User: What surface of ribosome hibernation promoting factor does this nanobody cover?

Target: MKIIISGKQLKITDAIKNYTEEKVSKISKYSDAITEIDVVLTVEDTKSEGPVHKADGLVYASGTKIKIEAENKDLYAAIDDLSDRLERQVRKYKEKQKDYNKKGSR

Starting nanobody: DVQLVESGGGLVQPGGSLRLSCAASGRTSSIYTMGWFRQAPGKEREFIGAINLDLGYPYYALSEKGRFTISRDNSKNTLYLQMNSLRPEDTAVYYCAAKRPGRFTEDRVNYWGQGTLVTVSS

Expert: It covers a patch of helices and neighbouring loops and strands. CDR1 meets target Ala15, CDR2 spans target Leu10, Pro51, His53 and Lys73 to Leu75, and CDR3 reaches target Tyr19, Asp74, Ala77 and Asp80. All structures and binding effects here are computed, not measured.

User: What does T105S do to the binder?

Expert: Predicted binding is essentially unchanged, so the starting design stays. Neither side chain at this CDR3 position keeps steady contact with the target.

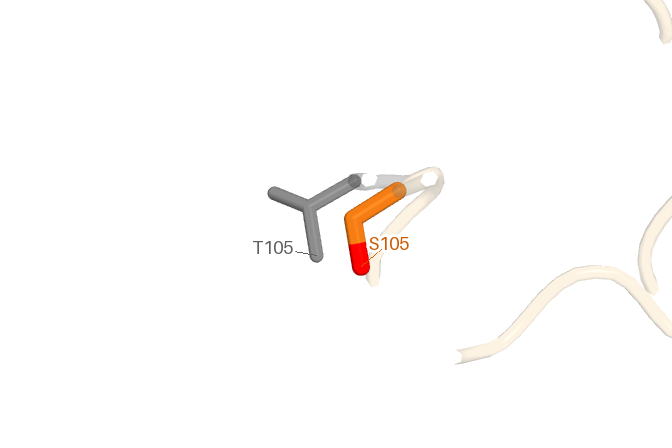
T105S, with the old side chain gray and the new orange; target residues, blue elsewhere, are too distant to appear. In every panel, a dashed line is a polar contact in that particular model; the text follows the consensus of the predictions, so the two can differ.

User: And N52D?

Expert: It is predicted to weaken binding. Asn52 in CDR2 grazes target Tyr76, while the aspartate variant cannot be reliably placed. A charge may be costly to shield from water there.

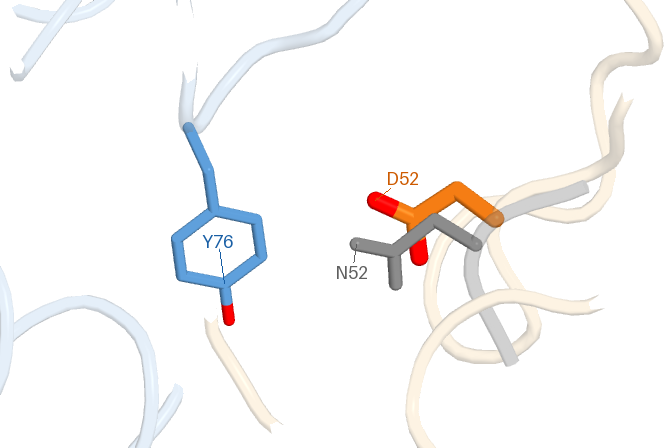
N52D beside target Tyr76.

User: What about Y59F/R108N?

Expert: This variant is predicted to bind more tightly and becomes the best design so far. Phe59 in CDR2 still rests against target Lys73 and Asp74 without tyrosine's hydrogen bond to Asp74, suggesting the ring suffices. Binder position 108 has no lasting contact either way, and binder Leu55 loses target Leu75. These contacts don't explain the gain.

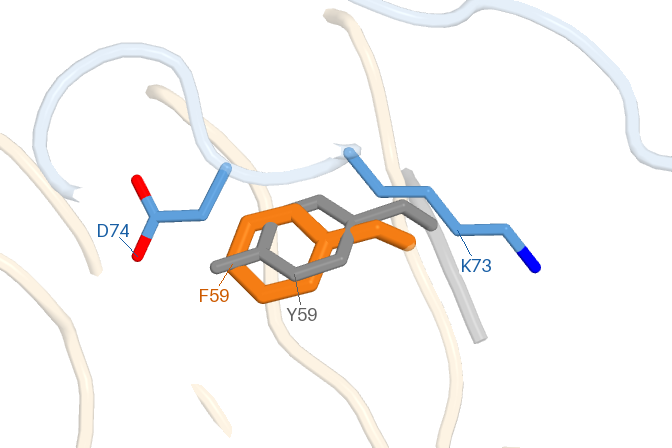
Y59F beside target Lys73 and Asp74.

User: Building on that, L55F?

Expert: The predicted effect is negative. Leu55 in CDR2 lies against target Leu10 and Ile16; phenylalanine keeps both and adds Leu75. Despite the extra contact, a rigid ring may fit this hydrophobic patch less well.

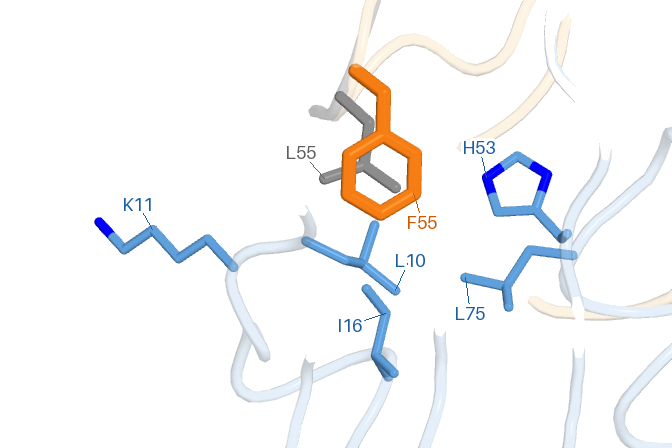
L55F among target Leu10, Ile16 and Leu75.

User: And L55Y/Y57N?

Expert: The pair is predicted to diminish binding. Tyr55 keeps target Leu10 but trades Ile16 for His53 and Leu75. Binder Tyr57 covers target Val43, Pro51 and His53, whereas the smaller asparagine reaches only Pro51. Either substitution could be responsible.

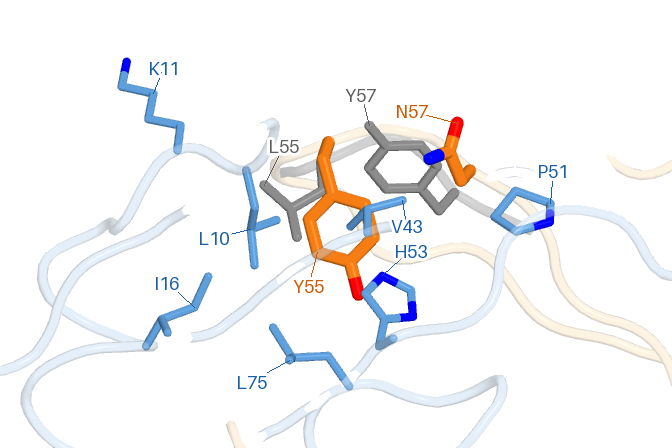
L55Y/Y57N with target Leu10, Pro51, His53 and Leu75.

User: How does F59Q/G102V fare?

Expert: It is predicted to bind far more weakly, with no dependable placement. Glutamine removes the ring against target Lys73 and Asp74, while valine adds bulk where Gly102 in CDR3 skims target Tyr19 and Tyr76.

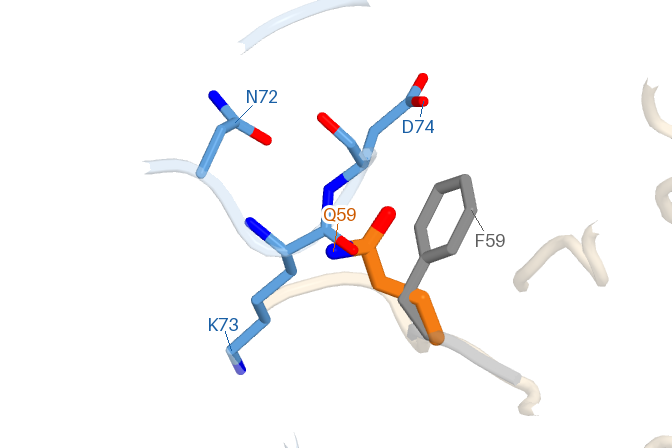
F59Q laid onto the earlier pose, near target Lys73 and Asp74.

User: What about L55V/P101V/G102F?

Expert: The predicted effect is strongly negative, and the new contacts are uncertain. Val55 may fall short of target Leu10 and Ile16. Replacing rigid Pro101, which leans on target Tyr76, and tiny Gly102 may reshape CDR3.

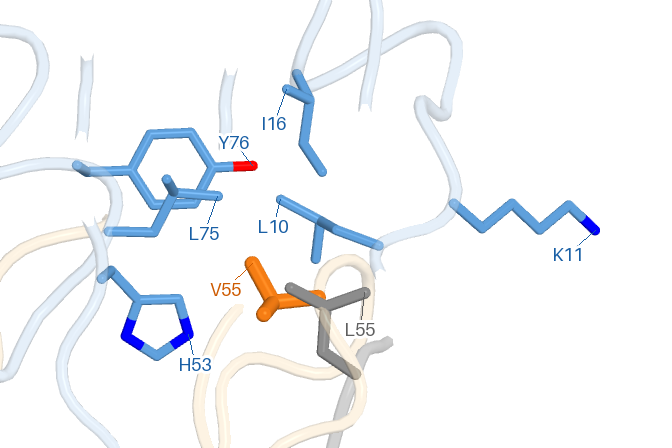
L55V near target Leu10, Ile16 and Leu75.

User: And N52K/F59R/F104H?

Expert: These are predicted to weaken binding greatly, leaving no trustworthy arrangement. Long, positive side chains replace Asn52 near target Tyr76 and Phe59 beside target Lys73, which might repel arginine. Binder Phe104 hydrogen-bonds to target Asp74 through its backbone, so histidine's role is unclear.

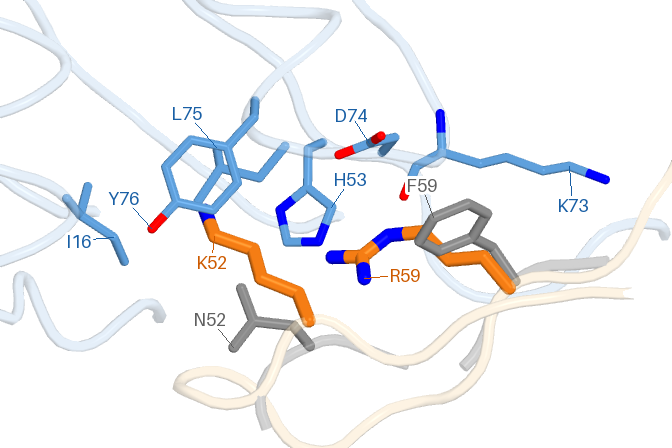
F59R/N52K laid onto the earlier pose, near target Lys73, Asp74 and Tyr76.

User: What does D54F/P101S do?

Expert: It is predicted to diminish binding sharply, and its placement is unresolved. A bulky ring replaces Asp54, which brushes target Thr13, and serine may lose proline's nonpolar fit against target Tyr76.

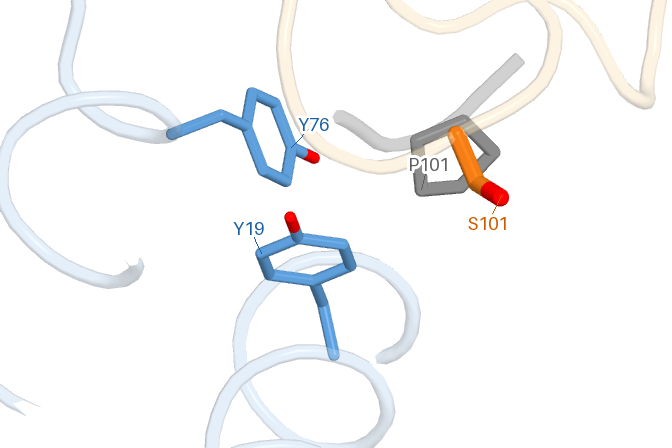
P101S laid onto the earlier pose, near target Tyr19 and Tyr76.

User: And T33F/L55S/P101T?

Expert: Much weaker binding is predicted, without a reliable complex. Binder Thr33 grazes target Tyr76 and binder Pro101 rests on it, so both substitutions may disturb that ring's surroundings. Small, polar Ser55 seems ill suited to target Leu10 and Ile16.

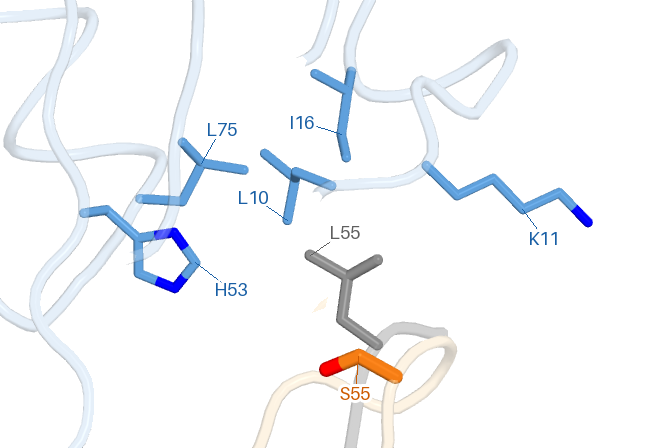
L55S laid onto the earlier pose, near target Leu10 and Ile16.

User: What about G102V alone?

Expert: It is predicted to weaken binding greatly, with no convincing placement. Glycine only brushes target Tyr19 and Tyr76, but there may be no room for a side chain, or the loop may need glycine's backbone freedom. This substitution could by itself account for the F59Q/G102V result.

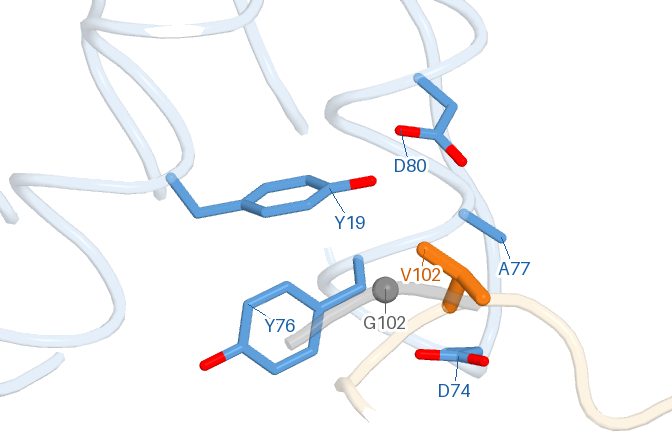
G102V laid onto the earlier pose, near target Tyr19 and Tyr76.

User: And L55F/F59D/F104H?

Expert: This variant is predicted to bind far more weakly, and its contacts are undetermined. L55F is already unfavorable alone, and Asp59 replaces a ring with a negative charge that target Asp74 may repel. Histidine's share remains unknown.

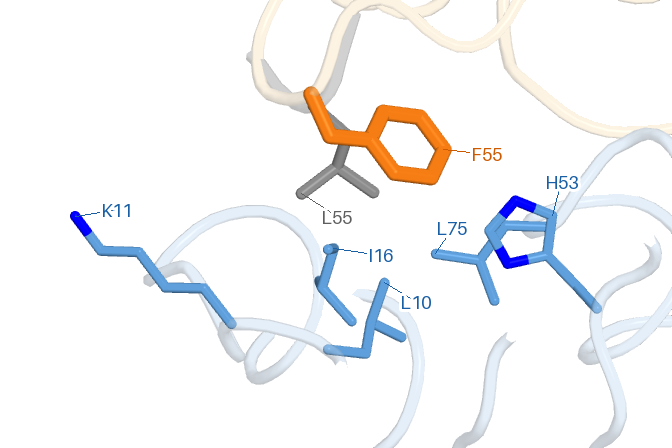
L55F laid onto the earlier pose, near target Leu10, Ile16 and Leu75.

User: How about Y32I/K99V/N108R?

Expert: The combination is predicted to boost binding, making it the best design so far. In CDR1, Tyr32 meets target Ala15, whereas Ile32 meets target Tyr76, plausibly a good partner for a branched, nonpolar side chain. Binder Pro101 loses that tyrosine, and binder Leu55 regains target Leu75. Positions 99 and 108, the latter back to arginine, make no steady contact before or after. No single substitution can take the credit.

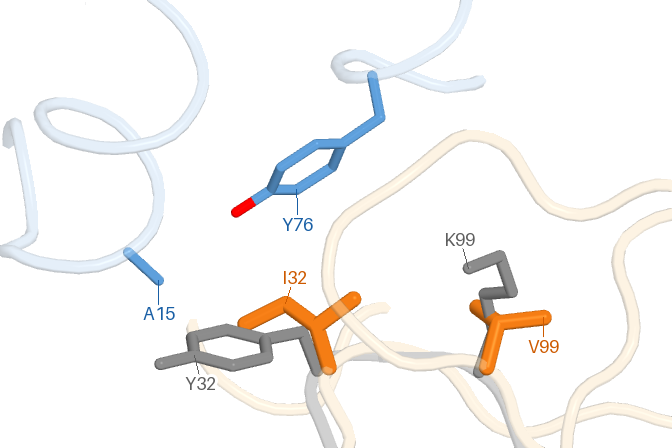
Y32I/K99V with target Ala15 and Tyr76.

User: From there, D54P/L55V/G102Y?

Expert: A large negative effect is predicted, with no settled arrangement. Proline may constrain CDR2 where Asp54 skims target Thr13 and Ala15, and valine shortens the reach toward target Leu10, Ile16 and Leu75. Losing Gly102 is again a likely problem.

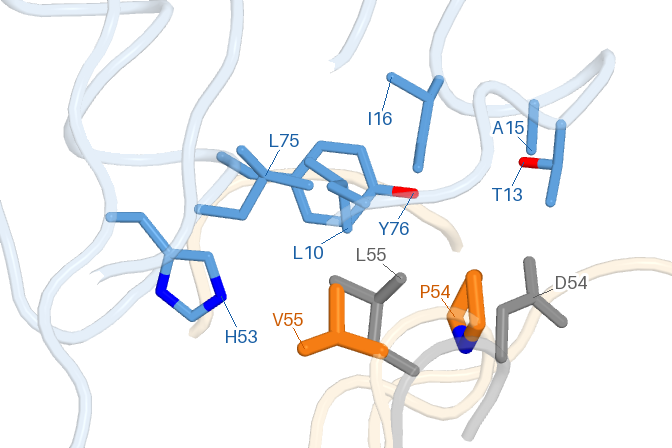
L55V/D54P near target Leu10, Thr13, Ala15 and Ile16.

User: And P58T?

Expert: It is predicted to strengthen binding and becomes the best design so far. Pro58 has no stable contact, and Thr58 merely grazes target Pro51. Its neighbour Tyr57, however, gains a hydrogen bond to the backbone of target Leu75 while leaving Pro51, and binder Leu55 loses target Leu75. Removing proline may let CDR2 settle more favorably.

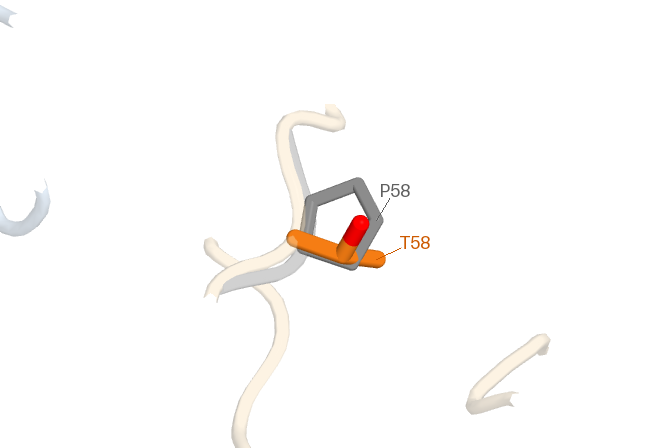
P58T, with no target residue near enough to draw.

User: On that design, F59I/R103Y/F104H?

Expert: It is predicted to bind much more weakly and cannot be placed with confidence. Binder Arg103 lies against target Tyr76 and Ala77 and forms a salt bridge with Asp80, which neutral tyrosine cannot replace. Both phenylalanines contacting target Asp74 also change, so the cause may be shared.

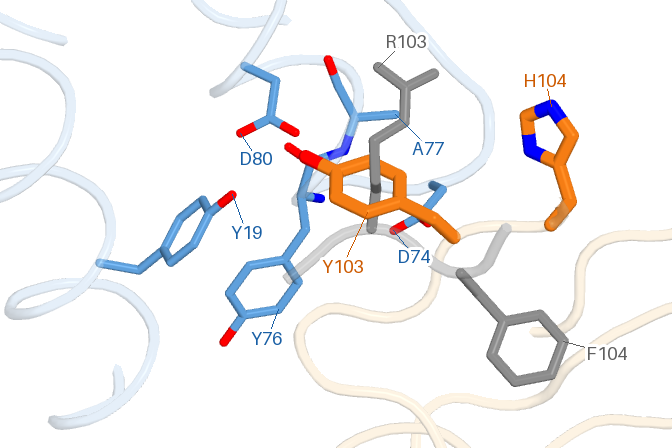
R103Y/F104H laid onto the earlier pose, near target Asp74, Tyr76, Ala77 and Asp80.

User: What about N52Q/Y57F/G102D?

Expert: The predicted effect is strongly negative, with the new geometry uncertain. Tyr57 rests on target His53 and Leu75, and phenylalanine lacks its hydroxyl for bonding to the Leu75 backbone. Gln52 adds length near target Tyr76, and Asp102 adds bulk and charge there.

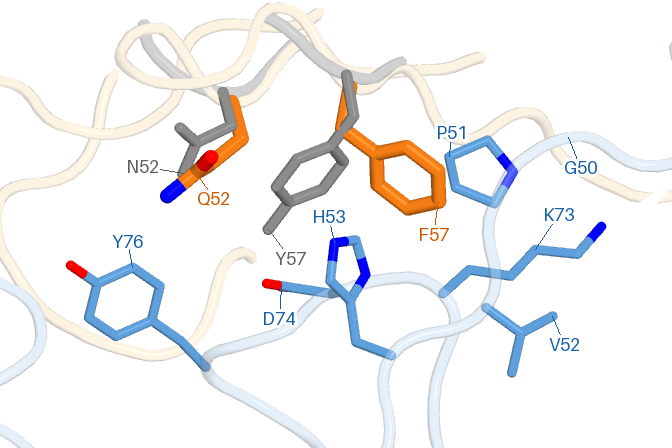
Y57F/N52Q laid onto the earlier pose, near target Pro51, His53 and Tyr76.

User: Which design is best overall?

Expert: The one carrying Y32I/P58T/Y59F/K99V is predicted to bind far more tightly than the start, with a confidently modelled interface.

Its sequence: DVQLVESGGGLVQPGGSLRLSCAASGRTSSIITMGWFRQAPGKEREFIGAINLDLGYTFYALSEKGRFTISRDNSKNTLYLQMNSLRPEDTAVYYCAAVRPGRFTEDRVNYWGQGTLVTVSS

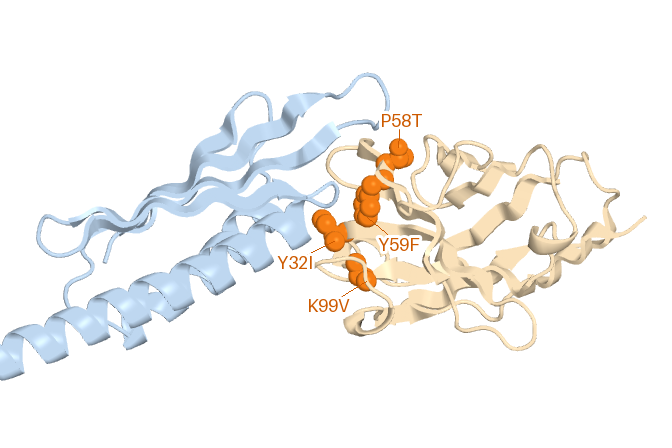
The final complex, with the target pale blue, the binder pale orange and side chains differing from the start as orange spheres.

User: What does this target want from a binder?

Expert: The predictions favor nonpolar contact backed by a few polar links. That means aliphatic Ile32 against target Tyr76, Leu55 against target Leu10 and Ile16, and the Phe59 ring over target Lys73 and Asp74. Binder Tyr57 covers target His53 and bonds to the Leu75 backbone, with threonine preferred over proline at binder position 58. Positive Arg103 pairs with target Asp80, and the Phe104 backbone bonds to target Asp74.

The clearest things to avoid, each isolated by a variant, are valine in place of Gly102, phenylalanine at 55 and aspartate at 52. Charges at 59 and replacements of Pro101, Arg103 or Phe104 also look unfavorable, though they appear only alongside other substitutions.